# Shaping a minibinder against an ArnR1-like winged helix domain

The target is an archaeal protein containing an ArnR1-like winged helix-turn-helix domain. The binding site is a mostly helical surface of aromatic and aliphatic side chains interspersed with acidic ones.

Target sequence: MPYKNNPLSRRGSIMPKIDEILMLLKNNKWHDLKEITEKVEVSIDKLEHILSFLSEYDFIQLGLNQKKVKLKPHLFKFLTEIQQLEKVTSING

The starting design, an 84-residue minibinder: MNFFFNFSEFGFSKEEIERGAEIVERILRESHGQMSEELAENLEIVLKVLEFLKKNPDAANSPFFKRIFRRADQLLSEFEKKIN

The predicted pose of the binder on its target:
């Protein structure tokens, strides 16, 4: 369910957006920025700002004239390992 | 090296983020020859996350980054045991 934009731009607007964006990217596929703005309910300007930060820190790669985004391969591998370990440790819970 | 004591709790303090970055950077710089390429790549990711969080502290509460830090704690603990 989408949530409303918060005009005050508090931690809620940046933390949920980053987490939601990264959750979308975990399938290791290219995603259109337009798709992300619709699914995460974030403006294109804010999304581009967030993606610029994520790219600067080597979390994502941008393609097709910066209209598509995907996790960096090394980050995807690392997250897959974490997910596998979490399944093993939480199998009883 | 008390990086491990506080990452399993709620939130990460600025001091914990800064200390973690210094530890990971030092290990990458000084112990690279004793680590696999995979471990070095993973620690580089962890360092990038710590550097990102220095500039974006509100993101430290993200479940995404908390999972990365939990794994980082394990990696660092295992590596320290291996090399003393």
């Amino acid at each position: 369910m989408p949530y409303k934009n918060n005009p005050l731009s508090r931690r809620g607007s940046i933390m949920p957006k980053i987490d939601e964006i990264l959750m979308l990217l975990k399938n290791n596929k290219w995603h259109d920025l337009k798709e992300i703005t619709e699914k995460v309910e974030v403006s294109i300007d804010k999304l581009e700002h967030i993606l610029s930060f994520l790219s600067e820190y080597d979390f994502i790669q941008l393609g097709l004239n910066q209209k598509k985004v995907k996790l960096k391969p090394h980050l995807f591998k690392f997250l897959t390992e974490i997910q596998q370990l979490e399944k093993v440790t939480s199998i009883n819970g | 090296m008390n990086f491990f004591f506080n990452f399993s709790e709620f939130g990460f303090s600025k001091e914990e983020i800064e200390r973690g970055a210094e530890i990971v950077e030092r290990i990458l710089r000084e112990s690279h020859g004793q680590m696999s390429e995979e471990l070095a790549e993973n620690l580089e990711i962890v360092l990038k996350v710590l550097e990102f969080l220095k500039k974006n502290p509100d993101a430290a509460n993200s479940p995404f980054f908390k999972r990365i830090f939990r794994r980082a704690d394990q990696l660092l603990s295992e590596f320290e045991k291996k090399i003393n």

All structures and binding effects here are computed, not measured. Every substitution is in the binder, and each candidate is built from and compared with the parent, the best design so far.

## The start of helix 3 and the face of helix 2

What does proline in place of Phe64 do? The candidate is predicted to bind much more weakly, with no reliable bound arrangement. Phe64 rests against the target's Leu22 and Leu79 and makes a backbone hydrogen bond to its Asp19. Proline lacks a backbone NH, so it probably cannot supply that bond.

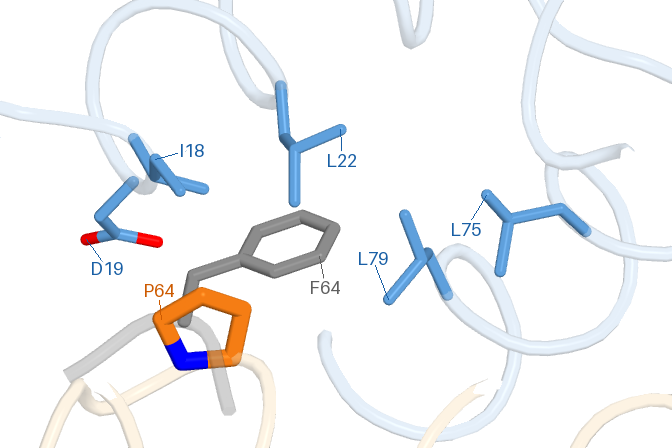
Proline in place of Phe64 near Asp19, Leu22 and Leu79, with the old side chain gray, the new one orange and target residues blue. Each close-up shows one of several predicted models, with close polar atoms joined by dashes; the discussion ignores those that don't recur across predictions.

How about leucine in place of Phe52? Predicted binding is about the same, so the parent stays. Leucine keeps the target's Tyr57 and Phe59 and trades Leu54 for Phe53, suggesting that this hydrophobic patch does not require a ring.

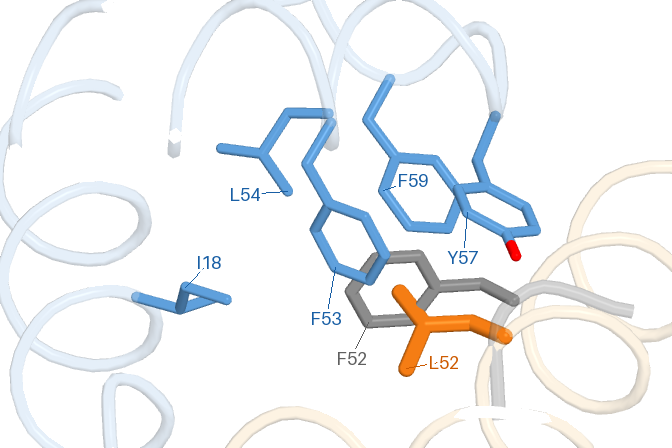
Leucine in place of Phe52, with the target's Phe53, Leu54, Tyr57 and Phe59.

What if tyrosine replaces Phe52 and aspartate replaces Phe65? Much weaker binding is predicted, and the complex has no dependable structure. Both original rings touch the target's Phe59. Burying a hydroxyl or a charge there could be costly, though either substitution might be responsible.

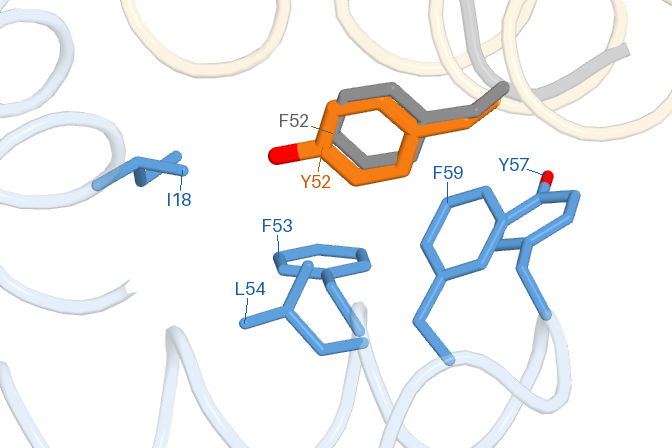
Tyrosine in place of Phe52, with the target's Leu54, Tyr57 and Phe59.

How does tryptophan fare in place of Asn42? This candidate is predicted to bind far more weakly and cannot be placed with confidence. Asparagine lies against the target's Phe78, where the large indole may not fit.

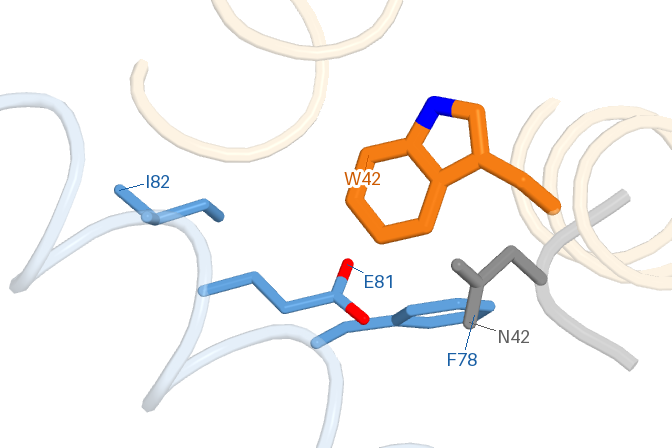
Tryptophan in place of Asn42, with the target's Phe78, Glu81 and Ile82.

What comes of glutamine in place of Pro63? It is predicted to bind more tightly and becomes the parent. Proline only grazes the target's Asp19, whereas glutamine makes a backbone hydrogen bond to it. The likely benefit is a freed NH, since the first turn of a helix suits a nearby carboxylate.

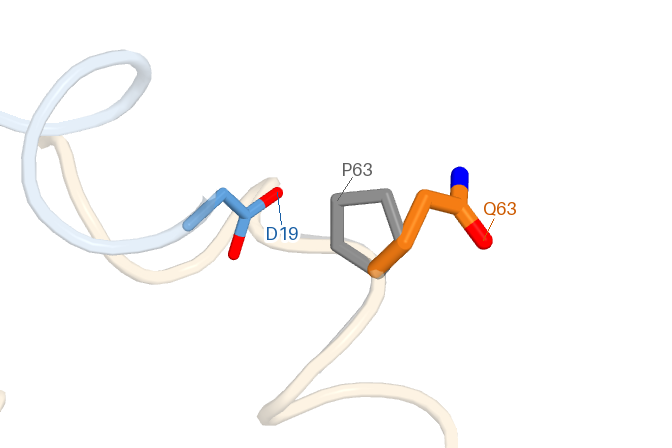
Glutamine in place of Pro63, with the target's Asp19.

And tyrosine in place of both Asn42 and Gln63? Predicted binding weakens sharply. The new residues keep their contacts with the target's Phe78 and Asp19, respectively, but binder residues Phe52 and Phe65 lose hydrophobic contacts. Bulk at position 42 may shift the binder, consistent with the tryptophan result, though it is not isolated here.

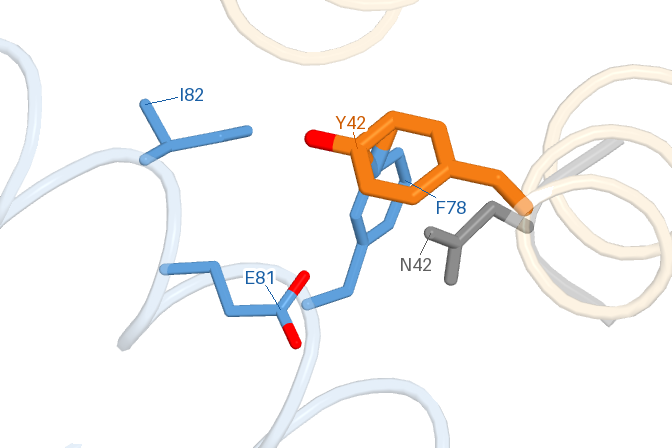
Tyrosine in place of Asn42, with the target's Phe78, Glu81 and Ile82.

## The connecting loop

What happens with histidine in place of Asn56 and phenylalanine in place of Ala59? The pair is predicted to bind more tightly, and both carry forward. The original residues hardly reach the target. Now both rings lie against its Phe53, and the phenylalanine also meets its Ile18, plausibly covering more hydrophobic surface. Elsewhere, binder Lys48 gains a salt bridge to target Asp58.

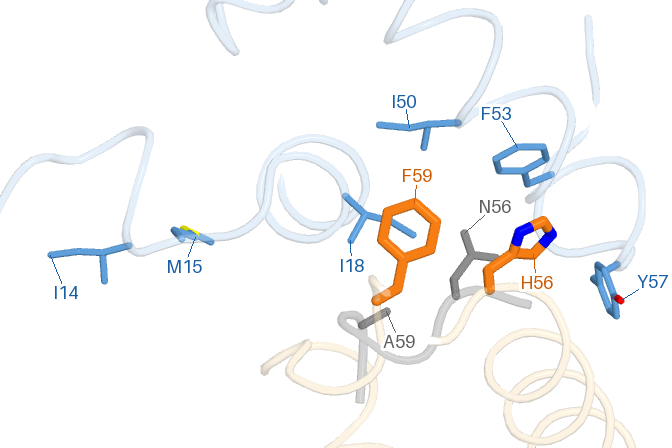
Histidine in place of Asn56 and phenylalanine in place of Ala59, with the target's Ile18, Ile50 and Phe53.

## Helix 3 and the edge of helix 2

What is the effect of arginine in place of Glu51 with histidine in place of Phe65? The candidate is predicted to bind much more weakly. Arginine keeps the contact with the target's Tyr57, but histidine loses the phenylalanine's hold on its Ile18 and Leu22. That hydrophobic loss is a plausible cause.

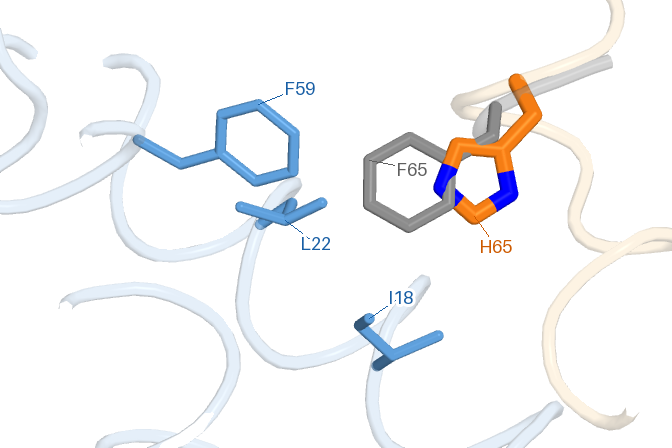
Histidine in place of Phe65, with the target's Ile18, Leu22 and Phe59.

Suppose arginine replaces Glu51 while asparagine replaces Arg67? Predicted binding is again far weaker. Position 51 now only brushes the target's Tyr57, and the short, neutral asparagine gives up a salt bridge to its Glu86. Either loss could matter.

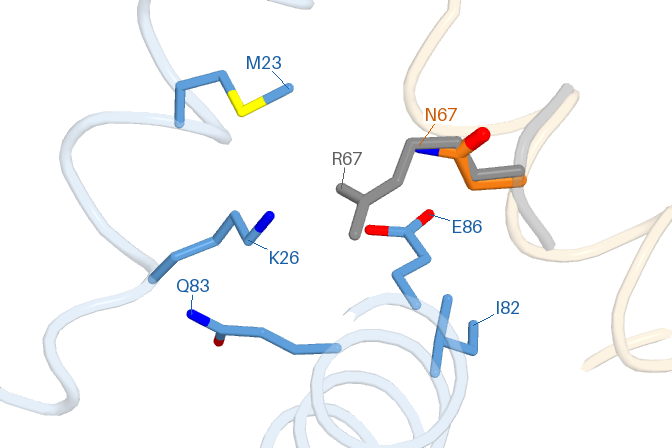
Asparagine in place of Arg67, with the target's Lys26, Ile82 and Glu86.

What about lysine in place of Arg71? Much weaker binding is predicted, despite the conserved charge. Lysine touches the same target residues, Phe78, Ile82 and Leu85, while binder Phe65 slips off target Leu22. The contacts do not fully explain so large a drop, though arginine's flat guanidinium may suit this surface better.

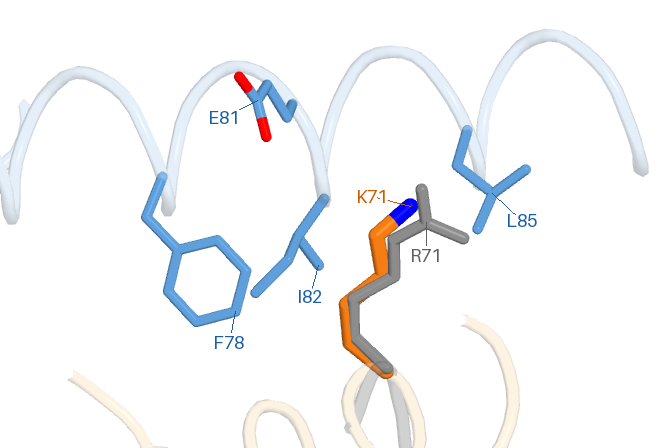
Lysine in place of Arg71, with the target's Phe78, Glu81, Ile82 and Leu85.

How do lysine in place of Glu51 and threonine in place of Phe64 perform? Together they are predicted to bind more tightly, giving a new parent. Threonine loses the target's Met23 but retains Leu22, Leu79 and the backbone bond to Asp19, and adds a second hydrogen bond to that aspartate. Lysine stays against target Tyr57, while binder Lys55 gains a salt bridge to target Glu56. The extra hydrogen bond and the charge reversal near acidic residues may both help.

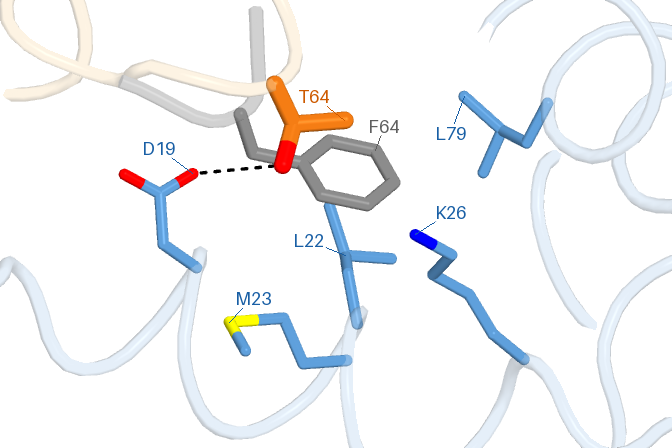
Threonine in place of Phe64, with the target's Asp19, Leu22, Met23 and Leu79.

What follows from asparagine in place of Phe65 and methionine in place of Arg70? The candidate is predicted to bind far more weakly. Position 70 has no lasting contact before or after, whereas position 65 loses the target's Ile18. Binder Lys51 also leaves target Tyr57. Suspicion falls on the polar residue at 65, although it never appears alone.

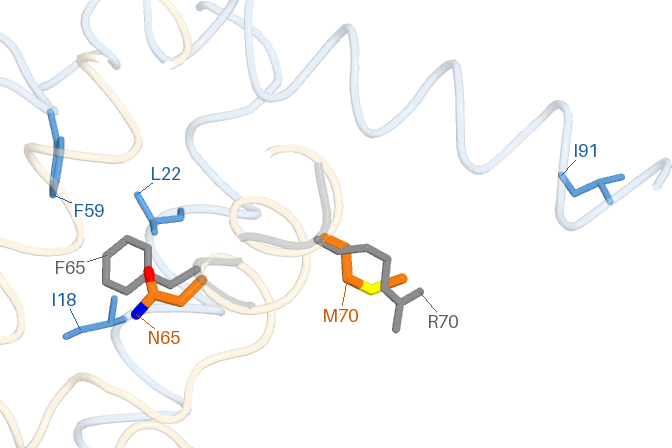
Asparagine in place of Phe65 and methionine in place of Arg70, with the target's Ile18, Leu22 and Phe59.

## The loop and the charged rim

What do serine in place of His56 and arginine in place of Gln74 bring? Weaker binding is predicted. Serine scarcely reaches the target's Phe53, and the binder's Phe59 loses that ring too. Position 74 makes no steady contact either way, so reduced loop packing is the likelier cause.

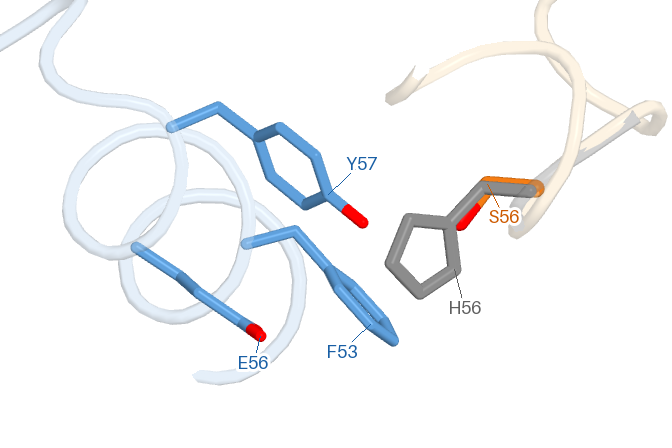
Serine in place of His56, with the target's Phe53, Glu56 and Tyr57.

And tryptophan in place of His56? It is predicted to bind more weakly. Tryptophan still lies against the target's Phe53, and binder Arg70 even gains a salt bridge to target Glu86, so the contacts leave the decline unexplained.

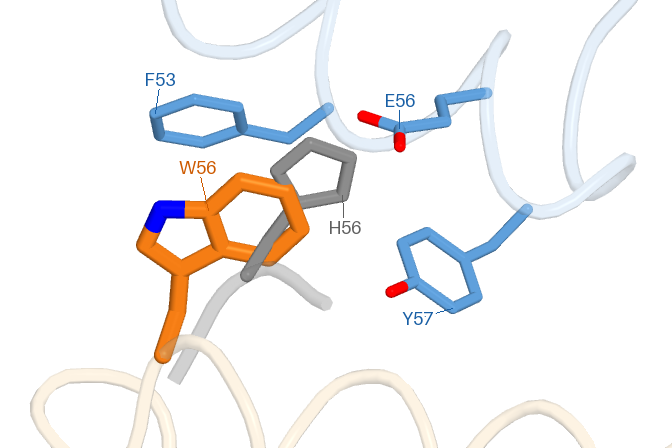
Tryptophan in place of His56, with the target's Phe53, Glu56 and Tyr57.

What if isoleucine replaces Lys48 and tryptophan replaces Arg67? Predicted binding is much weaker, with no trustworthy bound structure. The original residues form salt bridges to the target's Asp58 and Glu86, respectively, and Lys48 also touches its Phe59. Neither replacement can pair with an acid, which may explain the result.

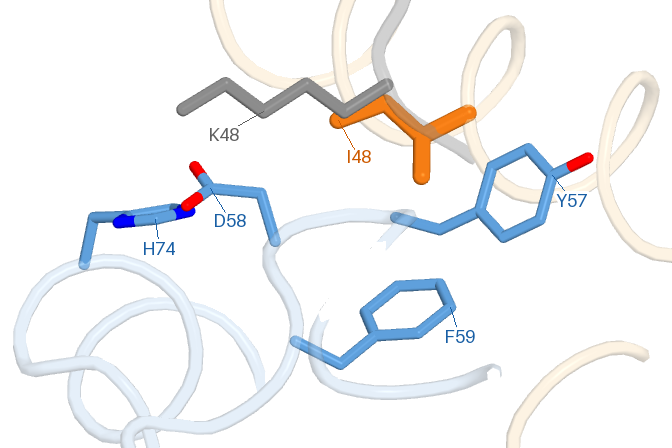
Isoleucine in place of Lys48, with the target's Tyr57, Asp58 and Phe59.

How about aspartate in place of the binder's Phe59 and lysine in place of Arg67? This candidate is predicted to bind more weakly. Lysine preserves the salt bridge to the target's Glu86. Aspartate touches its Met15 and Ile18 but gives up Ile50 and Phe53, so a charge in this hydrophobic patch is the more probable culprit.

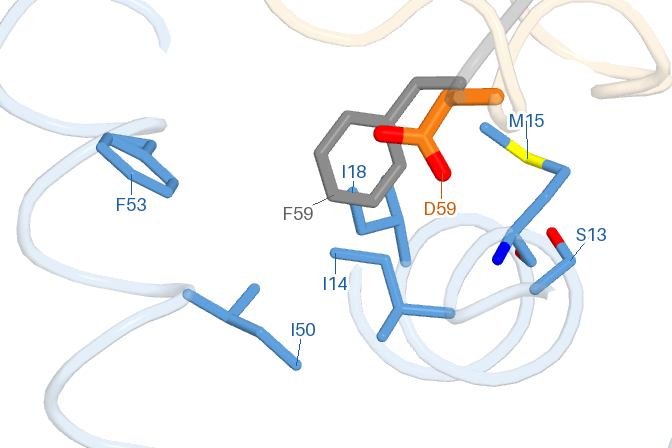
Aspartate in place of the binder's Phe59, with the target's Met15, Ile18, Ile50 and Phe53.

What changes with methionine in place of His56 and glutamate in place of Asp58? Predicted binding hardly moves, and the parent stays. Methionine takes over the contact with the target's Phe53, although the binder's Phe59 loses it. Neither acid at position 58 holds a target contact.

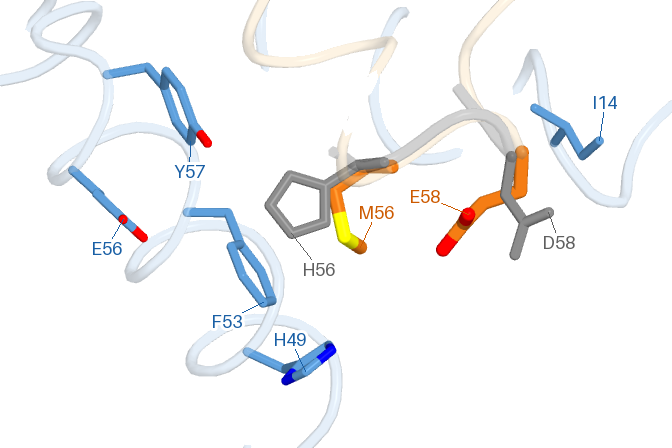
Methionine in place of His56 and glutamate in place of Asp58, with the target's Phe53, Glu56 and Tyr57.

What about alanine in place of Glu38 and glutamate in place of Arg70? The candidate is predicted to bind about as tightly as the parent and is not kept. Alanine removes a like charge near the target's Glu81, while position 70 remains without steady contact. Either the repulsion is minor or the two substitutions offset each other.

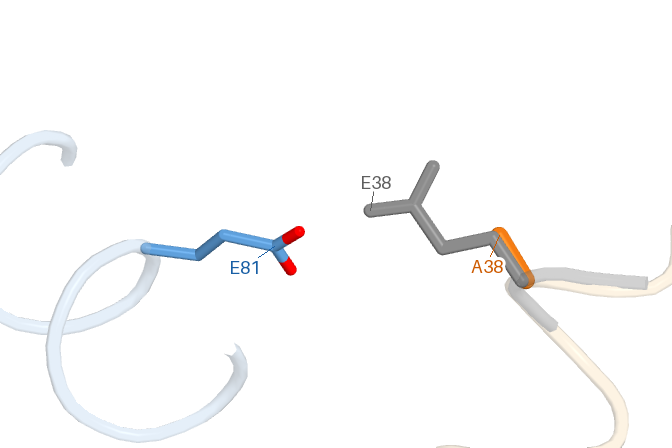
Alanine in place of Glu38, with the target's Glu81.

## The whole interface

The best design carries Lys51, His56, Phe59, Gln63 and Thr64. It is predicted to bind much more tightly than the start, with a confidently modelled interface.

Its sequence: MNFFFNFSEFGFSKEEIERGAEIVERILRESHGQMSEELAENLEIVLKVLKFLKKHPDFANSQTFKRIFRRADQLLSEFEKKIN

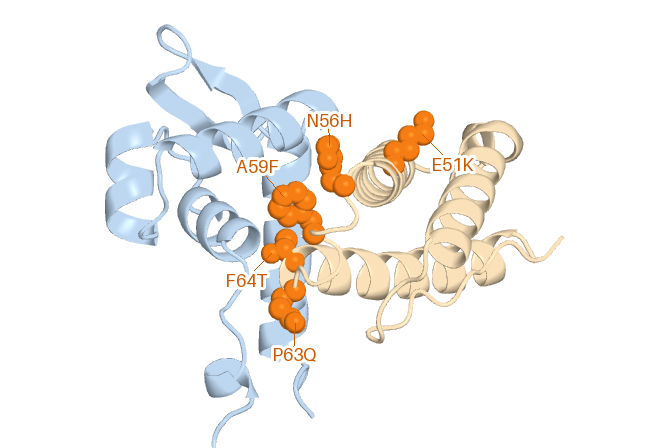
The final complex, with the target pale blue, the binder pale orange and side chains that differ from the start as orange spheres.

The predictions favor hydrophobic cover across two target patches. Binder Phe52, Phe59 and Phe65 share the one around Ile18 and Phe53, with leucine tolerated at 52 and a medium-sized histidine or methionine at 56. Binder Ile45, Val46, Ile68 and Leu75 surround target Phe78, though these positions are untested.

They also favor partners for the target's acids. Its Asp19 takes hydrogen bonds from binder Ser62, the backbone at 63 and 64, and Thr64's side chain. Binder Lys48, Lys55, Arg67 and Arg71 pair with target Asp58, Glu56, Glu86 and Glu81, respectively.

The clearest things to avoid are proline at 63 or 64, tryptophan at 42 or 56, and lysine at 71. Paired substitutions also argue, less directly, against polar residues at 59 or 65 and against removing the positive charges at 48 and 67.